Substitutions in a nanobody against a Pseudomonadota head-tail adaptor protein

The starting design is a 113-residue nanobody (VHH) that sits across a strand of its target, a head-tail adaptor protein from Pseudomonadota, and over the neighbouring end of a helix. All complexes described here are computer models, and the effects on binding are predicted from them rather than measured.

Target sequence: MGGHIDGVFSSPPVTVKANEGGGYDDEGVWVPGTPIEETYTATIQPLTDREIDNIMRAGVRLLDPRRVYINSGDLEKLRLVSDVEFLGQRWLIIRSDIRPWRTYAKIIVSRYDSQPKPASPPDPQP

Starting design: QVQLVESGGGLVQPGRSLRLSCAASGYTFGIPYMAWYRQAPGKQRELVASILNNGYTVYADSVKGRFTISRDNGKNTVYLQMNSLKPEDTAVYYCNVNLGLYWGQGTQVTVSS

Predicted starting complex, target first:
């Protein structure tokens, strides 16, 4: 098991799949990067009812939300993605606090549906 | 370190449109949550619309069908297109990112005859 302790014992690996060096330029055009995959040891905890209520009032739909702590590895790669994978599921990042200088990341995630759904069309706009 | 700059507010007649913008500086990529809130005098701040990095959106019932939130991840900018404005939409509109972690200073929208 990954750690001593409290949390025991859901220390599953958390995986990100990202493009290192990719991003949007000043004109909004996507510039691709090099694909990478990073796996982290993490502590995963459920949210409290208060946390859930606060997030729902902010307009976020939640499915099985979790708080994920990561305190090793290349934490900058967490900034490159909107999703993480663990426990055989895909999870959307809805809040992130990443402090590489302290070797610390805390993210709040919400599970996607157990079967991937086609992406919903974006709301009509420009 | 992170700064939010709102623009696009103003005084307009009922039935007209405005488009608000909020640019976030000091972020790199992947702002998970961007939103617009508003506060009318004497009232509590309320969520108007939110958008997640994957494009999922939520709207307050009072603005559905009239307002559209969108984002440009290349510019770390969130927009609020406000159509069919009503006097009840008069408020200071605030940009929020990362679930309350950063707030803009607000832009006034006034809808009156």
């Amino acid at each position: 098991m990954g750690g001593h302790i409290d949390g025991v014992f859901s220390s599953p690996p958390v995986t990100v799949k990202a493009n290192e060096g990719g991003g949007y330029d000043d004109e909004g055009v996507w510039v691709p990067g090099t694909p990478i995959e990073e796996t982290y040891t993490a502590t995963i905890q459920p949210l409290t009812d208060r946390e859930i209520d606060n997030i729902m009032r902010a307009g976020v739909r939640l499915l099985d939300p979790r708080r994920v702590y990561i305190n090793s590895g290349d934490l900058e790669k967490l900034r490159l993605v909107s999703d993480v994978e663990f426990l055989g599921q895909r999870w959307l990042i809805i809040r992130s606090d990443i402090r590489p200088w302290r070797t610390y990341a805390k993210i709040i995630v919400s599970r996607y549906d157990s079967q991937p759904k086609p992406a919903s069309p974006p709301d009509p706009q420009p | 370190q992170v700064q939010l700059v709102e623009s696009g507010g103003g005084l307009v007649q009922p039935g007209r449109s405005l488009r608000l913008s909020c640019a976030a500086s000091g972020y790199t990529f992947g702002i998970p949550y961007m939103a617009w809130y508003r506060q009318a005098p004497g009232k509590q701040r309320e969520l108007v619309a939110s958008i997640l990095n994957n494009g999922y959106t939520v709207y307050a019932d009072s603005v559905k069908g009239r307002f559209t939130i969108s984002r440009d991840n290349g510019k770390n900018t969130v927009y609020l297109q406000m159509n069919s404005l009503k006097p009840e939409d008069t408020a200071v509109y605030y940009c929020n990112v990362n679930l309350g972690l950063y707030w803009g200073q607000g832009t006034q929208v006034t809808v009156s005859s």

Numbering runs sequentially along each chain, without an antibody scheme. Binder P32 in CDR1 rests on target strand residues I93, I94 and R95. In CDR3, N98 hydrogen-bonds to target R95 and S96, while L99 lies against target I55, I94 and R95. Binder Y33, L47, S50 and V58 gather around target A58, G59 and V60, where the helix gives way to a loop. Binder L52, N53 and N54 in CDR2 extend the interface to target S82, L92 and Y112. Each mutant is made from the baseline, the best design so far, and compared with it.

1. P32->T replaces the proline lying on target I93, I94 and R95. The substitution is predicted to weaken binding and is dropped. Threonine retains only the I93 contact, the nanobody shifts, and binder N54 leaves target L92. The rigid proline ring probably both fits the strand and steadies CDR1.

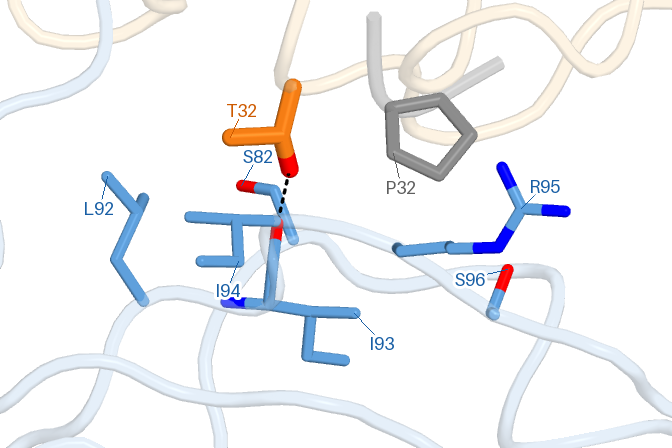
P32->T beside target I93, I94 and R95, with the old side chain gray, the new one orange and target residues blue. Throughout, dashed lines are the polar contacts of just the one model drawn; the text goes by what most predictions agree on, which may be fewer bonds.

2. G30->N adds a side chain to a CDR1 glycine that only grazes target R79. This is predicted to strengthen binding, and the mutant becomes the baseline. N30 forms a hydrogen bond to the backbone of target L80, which suggests that its small amide can engage a polar edge that glycine leaves unused.

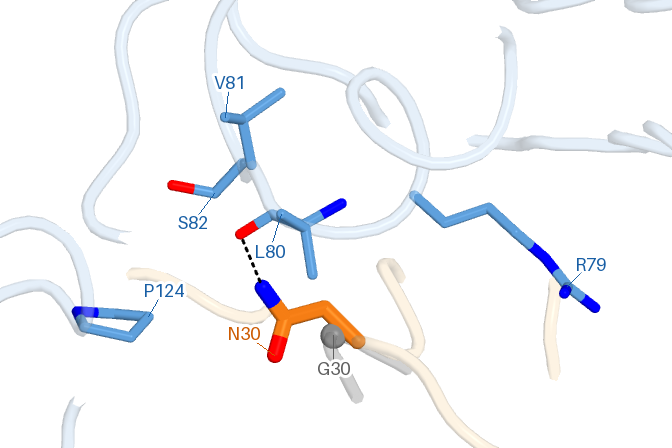
G30->N with target R79, L80, V81 and S82.

3. P32->W puts tryptophan in place of the proline on target I93, I94 and R95. It is predicted to be very harmful and is not kept. The mutant cannot be placed reliably on the target, so its contacts are unknown. An indole is plausibly too large for a position this close to the strand.

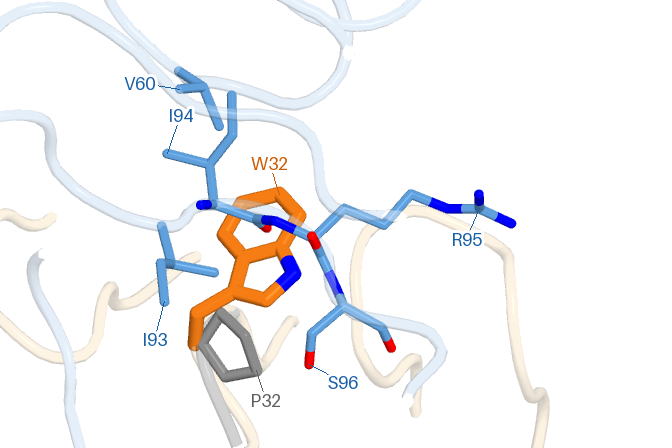
P32->W laid onto the baseline pose, with target I93, I94 and R95.

4. Y33->F removes the hydroxyl from a CDR1 tyrosine that contacts target A58 and V60 and hydrogen-bonds to the A58 backbone. The change is predicted to weaken binding greatly, so Y33 stays. Phenylalanine preserves the packing but loses the hydrogen bond. Binder S50 gains a bond to the A58 backbone, yet this apparently cannot replace the one made by tyrosine at the helix end.

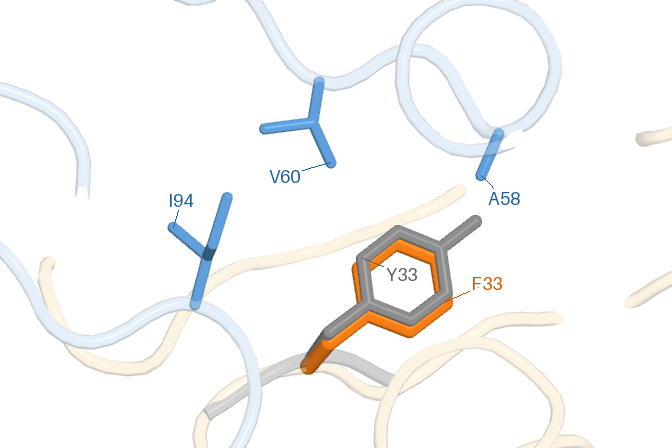
Y33->F next to target A58, V60 and I94.

5. L52->N exchanges a CDR2 leucine, which in this baseline touches target V60, for a polar residue of similar size. It is predicted to be strongly harmful and is discarded. No dependable binding arrangement emerges. One likely cost is that an amide facing a nonpolar surface gives up water without finding a new hydrogen-bond partner.

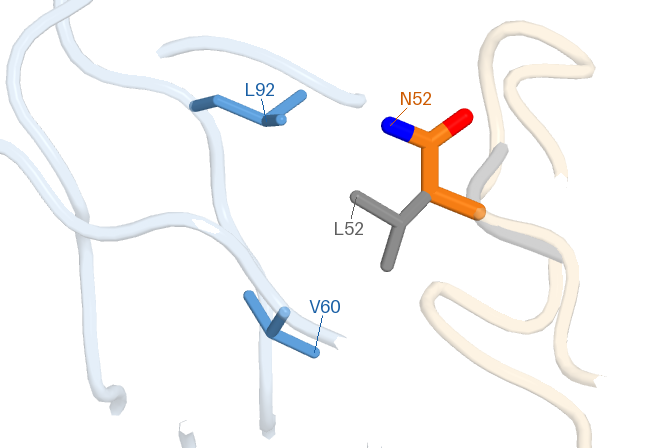
L52->N superimposed on the baseline pose, near target V60 and L92.

6. F29->L + Y33->I replaces aromatic residues of CDR1 with aliphatic ones. F29 lies against target R79, while Y33 contacts target A58 and V60 and bonds to the A58 backbone. The pair is predicted to weaken binding severely, and the baseline stands. The mutant's position on the target is uncertain. Isoleucine cannot supply the tyrosine's hydrogen bond, which may contribute, but the effects of the two substitutions cannot be separated.

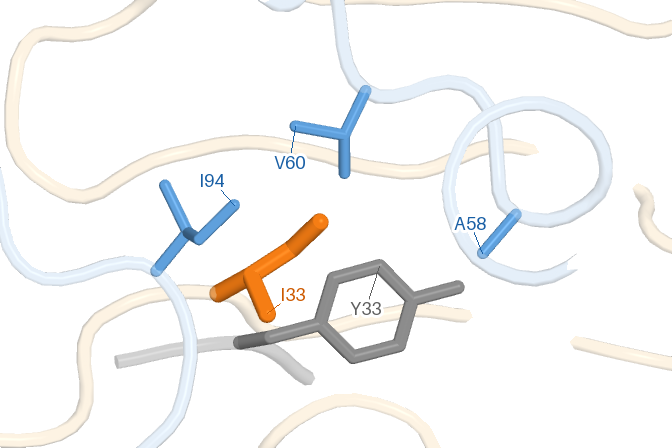
Y33->I with target A58, V60 and I94.

7. N54->I + Y56->R alters CDR2, where N54 contacts target L92 and Y56 lightly brushes target R61. Together they are predicted to be helpful, and both enter the baseline. I54 lies on L92, R56 comes close to the likewise positive R61, and binder L52 eases away from target V60. A better hydrophobic match between isoleucine and L92 may outweigh the charge repulsion, although neither substitution is tested alone.

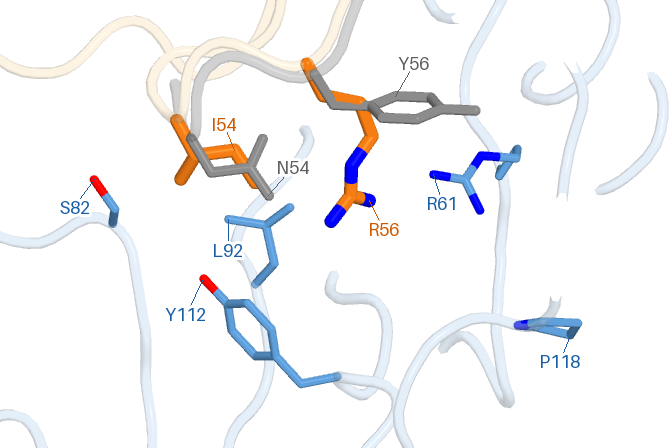
N54->I + Y56->R among target R61, L92 and Y112.

8. P32->Y introduces tyrosine at the proline that covers target I93, I94 and R95. The substitution is predicted to weaken binding sharply and is rejected. Y32 touches I93 and I94 and bonds to the backbone of target V81, but the nanobody moves. Binder N98 loses its hydrogen bonds to target R95 and S96, and binder R56 draws away from target R61. Accommodating the larger ring seems to cost CDR3 its alignment with the strand.

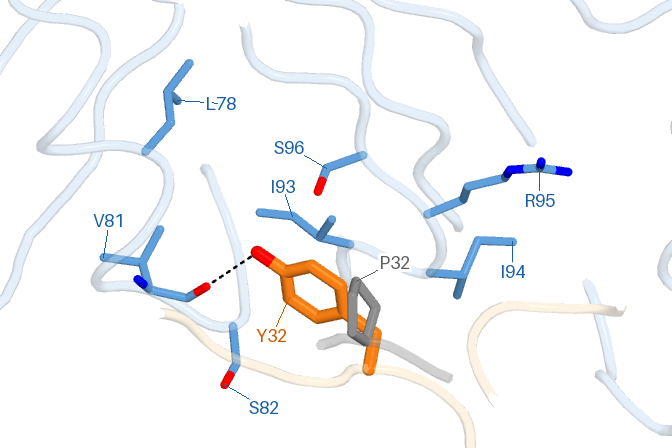
P32->Y beside target V81, I93, I94 and R95.

9. Y33->F is made again, now with I54 and R56 present. The tyrosine still contacts target A58 and V60 and bonds to the A58 backbone. Its replacement is predicted to be very harmful here too, and the baseline is unchanged. The ring contacts survive without the hydrogen bond. Binder N30 also loses the bond it makes in this baseline to the target V81 backbone, and binder R56 leaves target R61. The repeated result points to the hydroxyl as the important feature.

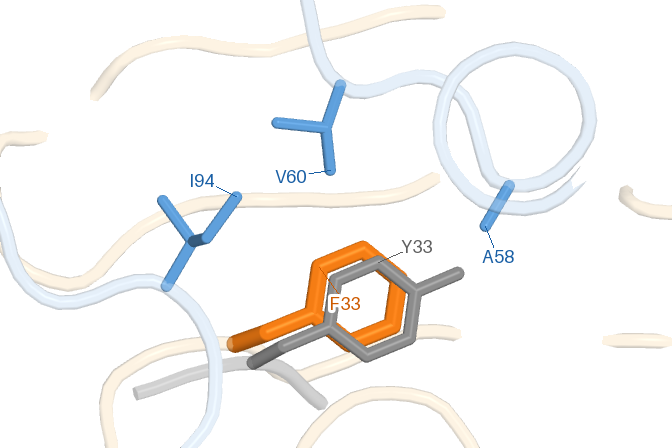
Y33->F facing target A58, V60 and I94.

10. Y33->F + N98->D removes the hydroxyl bonded to target A58 and makes an acid of the CDR3 asparagine that contacts and hydrogen-bonds to target R95 and S96. This combination is predicted to weaken binding greatly and is set aside. F33 keeps its packing, but D98 scarcely reaches the strand. Binder N30 loses its bond to target V81, and binder L99 leaves target I94. No salt bridge with R95 appears, although Y33->F alone could account for a large loss.

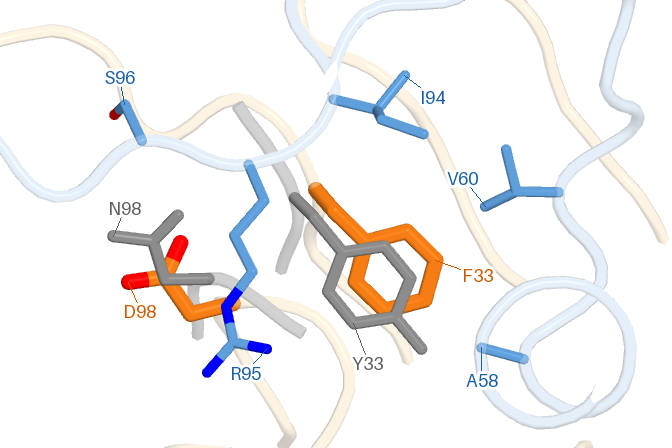
Y33->F + N98->D with target A58, V60, R95 and S96.

11. V58->N + L101->R changes a CDR2 valine resting on target G59 and a CDR3 leucine resting on target R95. The pair is predicted to strengthen binding and is carried forward. N58 keeps the G59 contact, while R101 lies along target D97, forms a salt bridge with it and bonds to the target S96 backbone. Binder N30 gains a hydrogen bond to target S82. The long, charged arginine is the likelier source of the gain, despite its closeness to positive target R99, but its effect is not isolated.

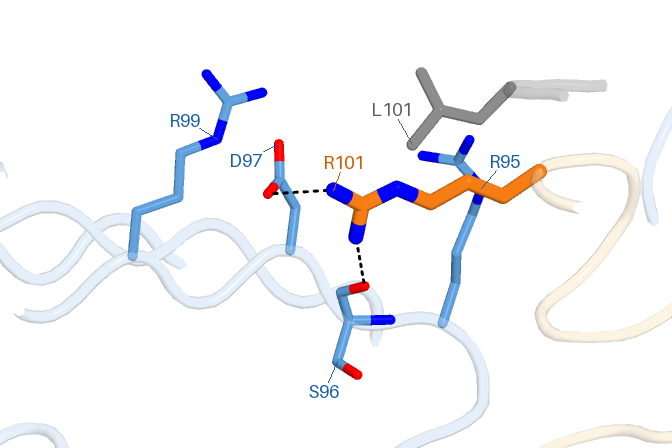
L101->R alongside target R95, S96, D97 and R99.

12. L99->Y + R101->S enlarges the leucine on target I55, I94 and R95 and shortens the arginine engaged with target S96 and D97. The mutant is predicted to bind far more weakly, so both baseline residues remain. Y99 adds contacts with target A58 and V60 and a bond to the I94 backbone. However, S101 only skims R95, the salt bridge is gone, and binder N98 loses its hydrogen bonds to the strand. Broader packing apparently does not repay these polar losses.

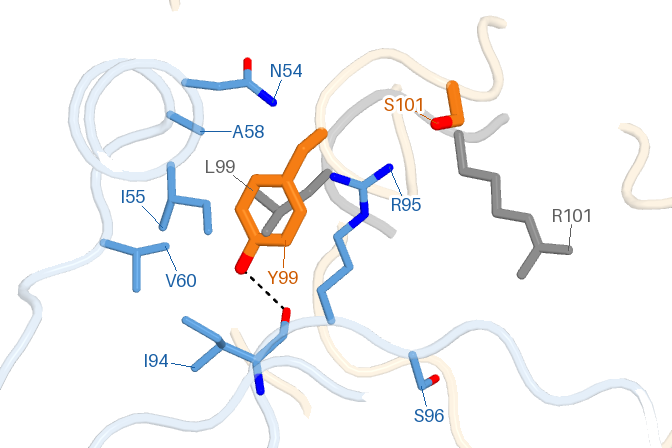
L99->Y + R101->S with target I55, A58, V60, I94 and R95.

13. P32->L + S50->Y enlarges both the proline on target I93, I94 and R95 and the CDR2 serine bonded to the target G59 backbone. The changes are predicted to be highly harmful and are not adopted. The modelled complex is too uncertain for contacts to be assigned. Crowding at either site is plausible, and the result agrees with the other replacements of P32.

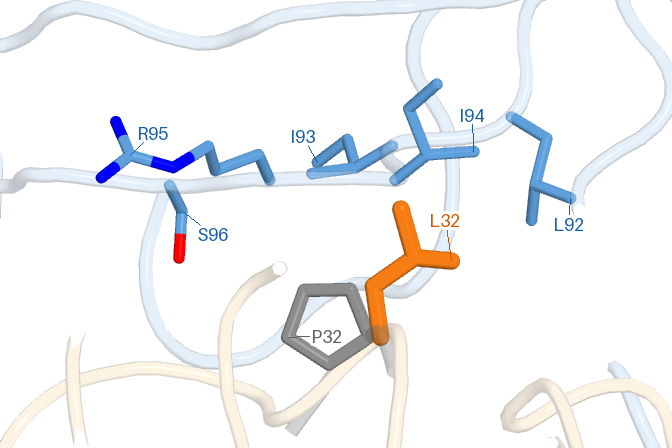
P32->L overlaid on the baseline pose, with target I93, I94 and R95.

14. I54->V + N58->L trims the isoleucine on target L92 and puts leucine in place of the asparagine on target G59. This is predicted to weaken binding, and the baseline holds. Both new residues keep the same partners, but binder N30 loses its bond to target S82 and binder R101 its bond to the target S96 backbone. The contacts at the substituted sites do not explain the result.

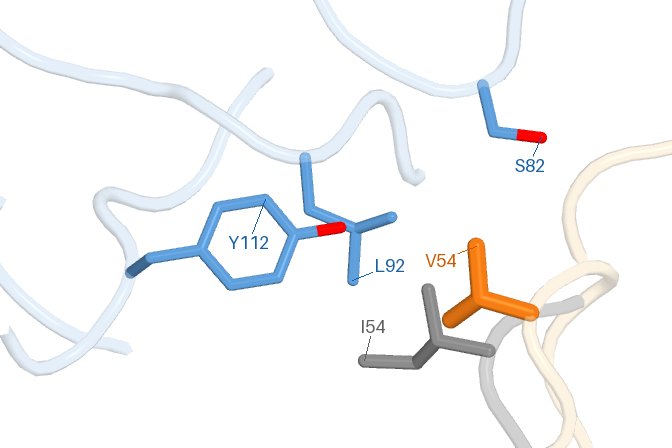
I54->V near target S82, L92 and Y112.

15. L52->E + N53->S changes a leucine now only in light contact with target V60 and L92, along with an asparagine hydrogen-bonded to target S82. The pair is predicted to weaken binding severely and is dropped. The nanobody has no convincing placement. A charge beside nonpolar V60 and L92 is probably costly, in line with L52->N, though the shorter serine may also contribute.

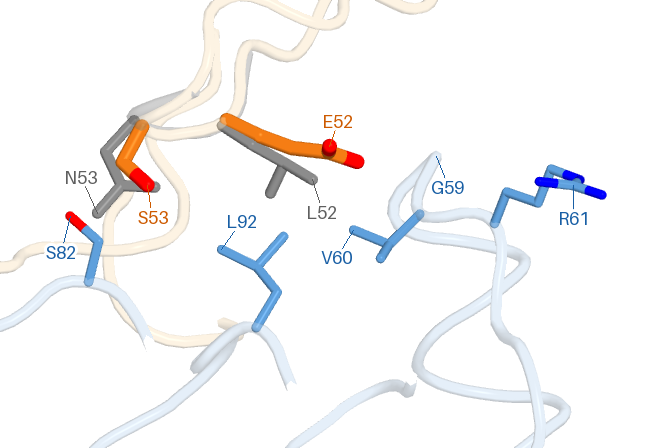
L52->E + N53->S laid onto the baseline pose, with target V60, S82 and L92.

16. Y33->F + N53->L replaces the residues that hydrogen-bond to the target A58 backbone and to target S82. It is predicted to be harmful, and neither substitution is kept. F33 still contacts target A58 and V60, and L53 lies against S82, but their hydrogen bonds are lost, as is that of binder N30 to S82. The missing bonds probably account for the decline. Why it is milder than with Y33->F alone in earlier baselines is not evident from the contacts.

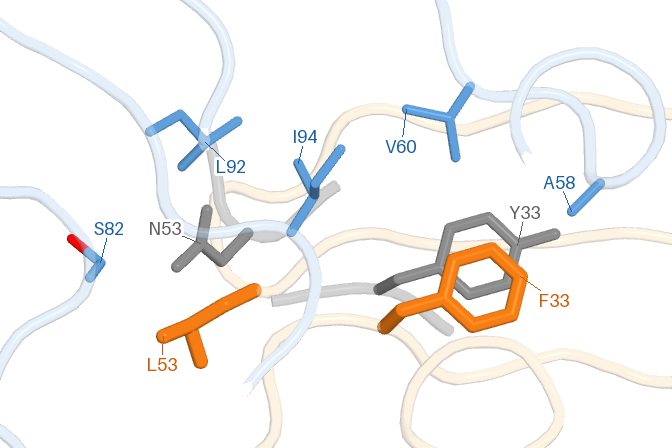
Y33->F + N53->L beside target A58, V60 and S82.

17. N30->I replaces an asparagine that hydrogen-bonds to target S82 and pairs its backbone with that of target R79. The substitution is predicted to be harmless but no real improvement, so N30 is retained. I30 keeps the backbone bond and trades the S82 bond for packing against target L80 and V81, while binder T28 gains a bond to R79. These gains and losses appear to balance.

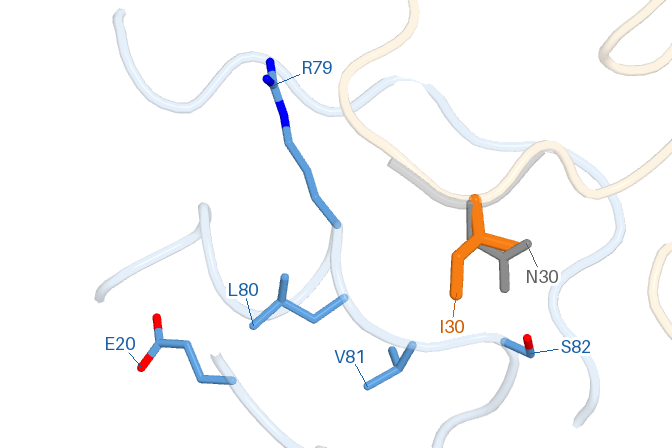
N30->I with target R79, L80, V81 and S82.

The best design overall is mutant 11, which carries G30->N + N54->I + Y56->R + V58->N + L101->R. It is predicted to bind far more strongly than the starting design, and its interface is modelled with confidence.

Final design: QVQLVESGGGLVQPGRSLRLSCAASGYTFNIPYMAWYRQAPGKQRELVASILNIGRTNYADSVKGRFTISRDNGKNTVYLQMNSLKPEDTAVYYCNVNLGRYWGQGTQVTVSS

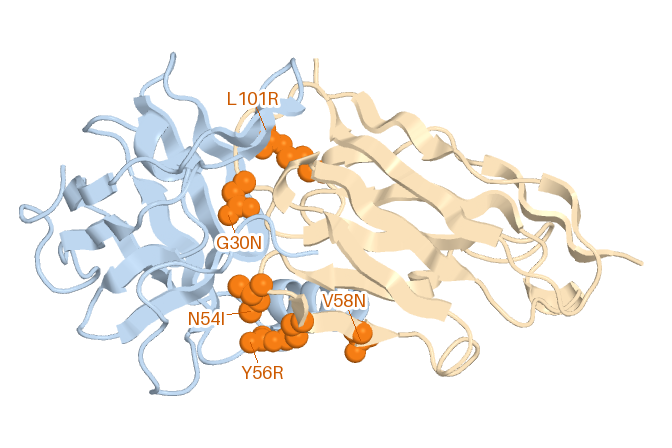
The whole final complex, with the target pale blue, the binder pale orange and side chains that differ from the start as orange spheres.

The predictions favor a binder that holds both the target strand from L92 to D97 and the helix end and loop from A58 to V60. Against the strand, they favor compact, rigid proline at binder position 32, with N98 supplying hydrogen bonds and L99 nonpolar packing. At the helix end, they favor tyrosine at binder position 33, whose ring packs while its hydroxyl reaches the target backbone. Nearby, the favored binder keeps a small hydrogen-bonding residue at 50 and a hydrophobic one at 52.

Around this core, the predictions favor arginine at binder position 101 to pair with target D97, isoleucine at 54 against target L92, and asparagine at 53 to bond with target S82. These preferences, like those at 50, 98 and 99, rest on combined substitutions and are less certain. Binder position 30 benefits from a side chain, with asparagine and isoleucine serving about equally. The changes to avoid are replacing P32, especially with a bulky residue, removing the Y33 hydroxyl, making position 52 polar or charged, and adding packing at the expense of the hydrogen bonds between CDR3 and the target strand.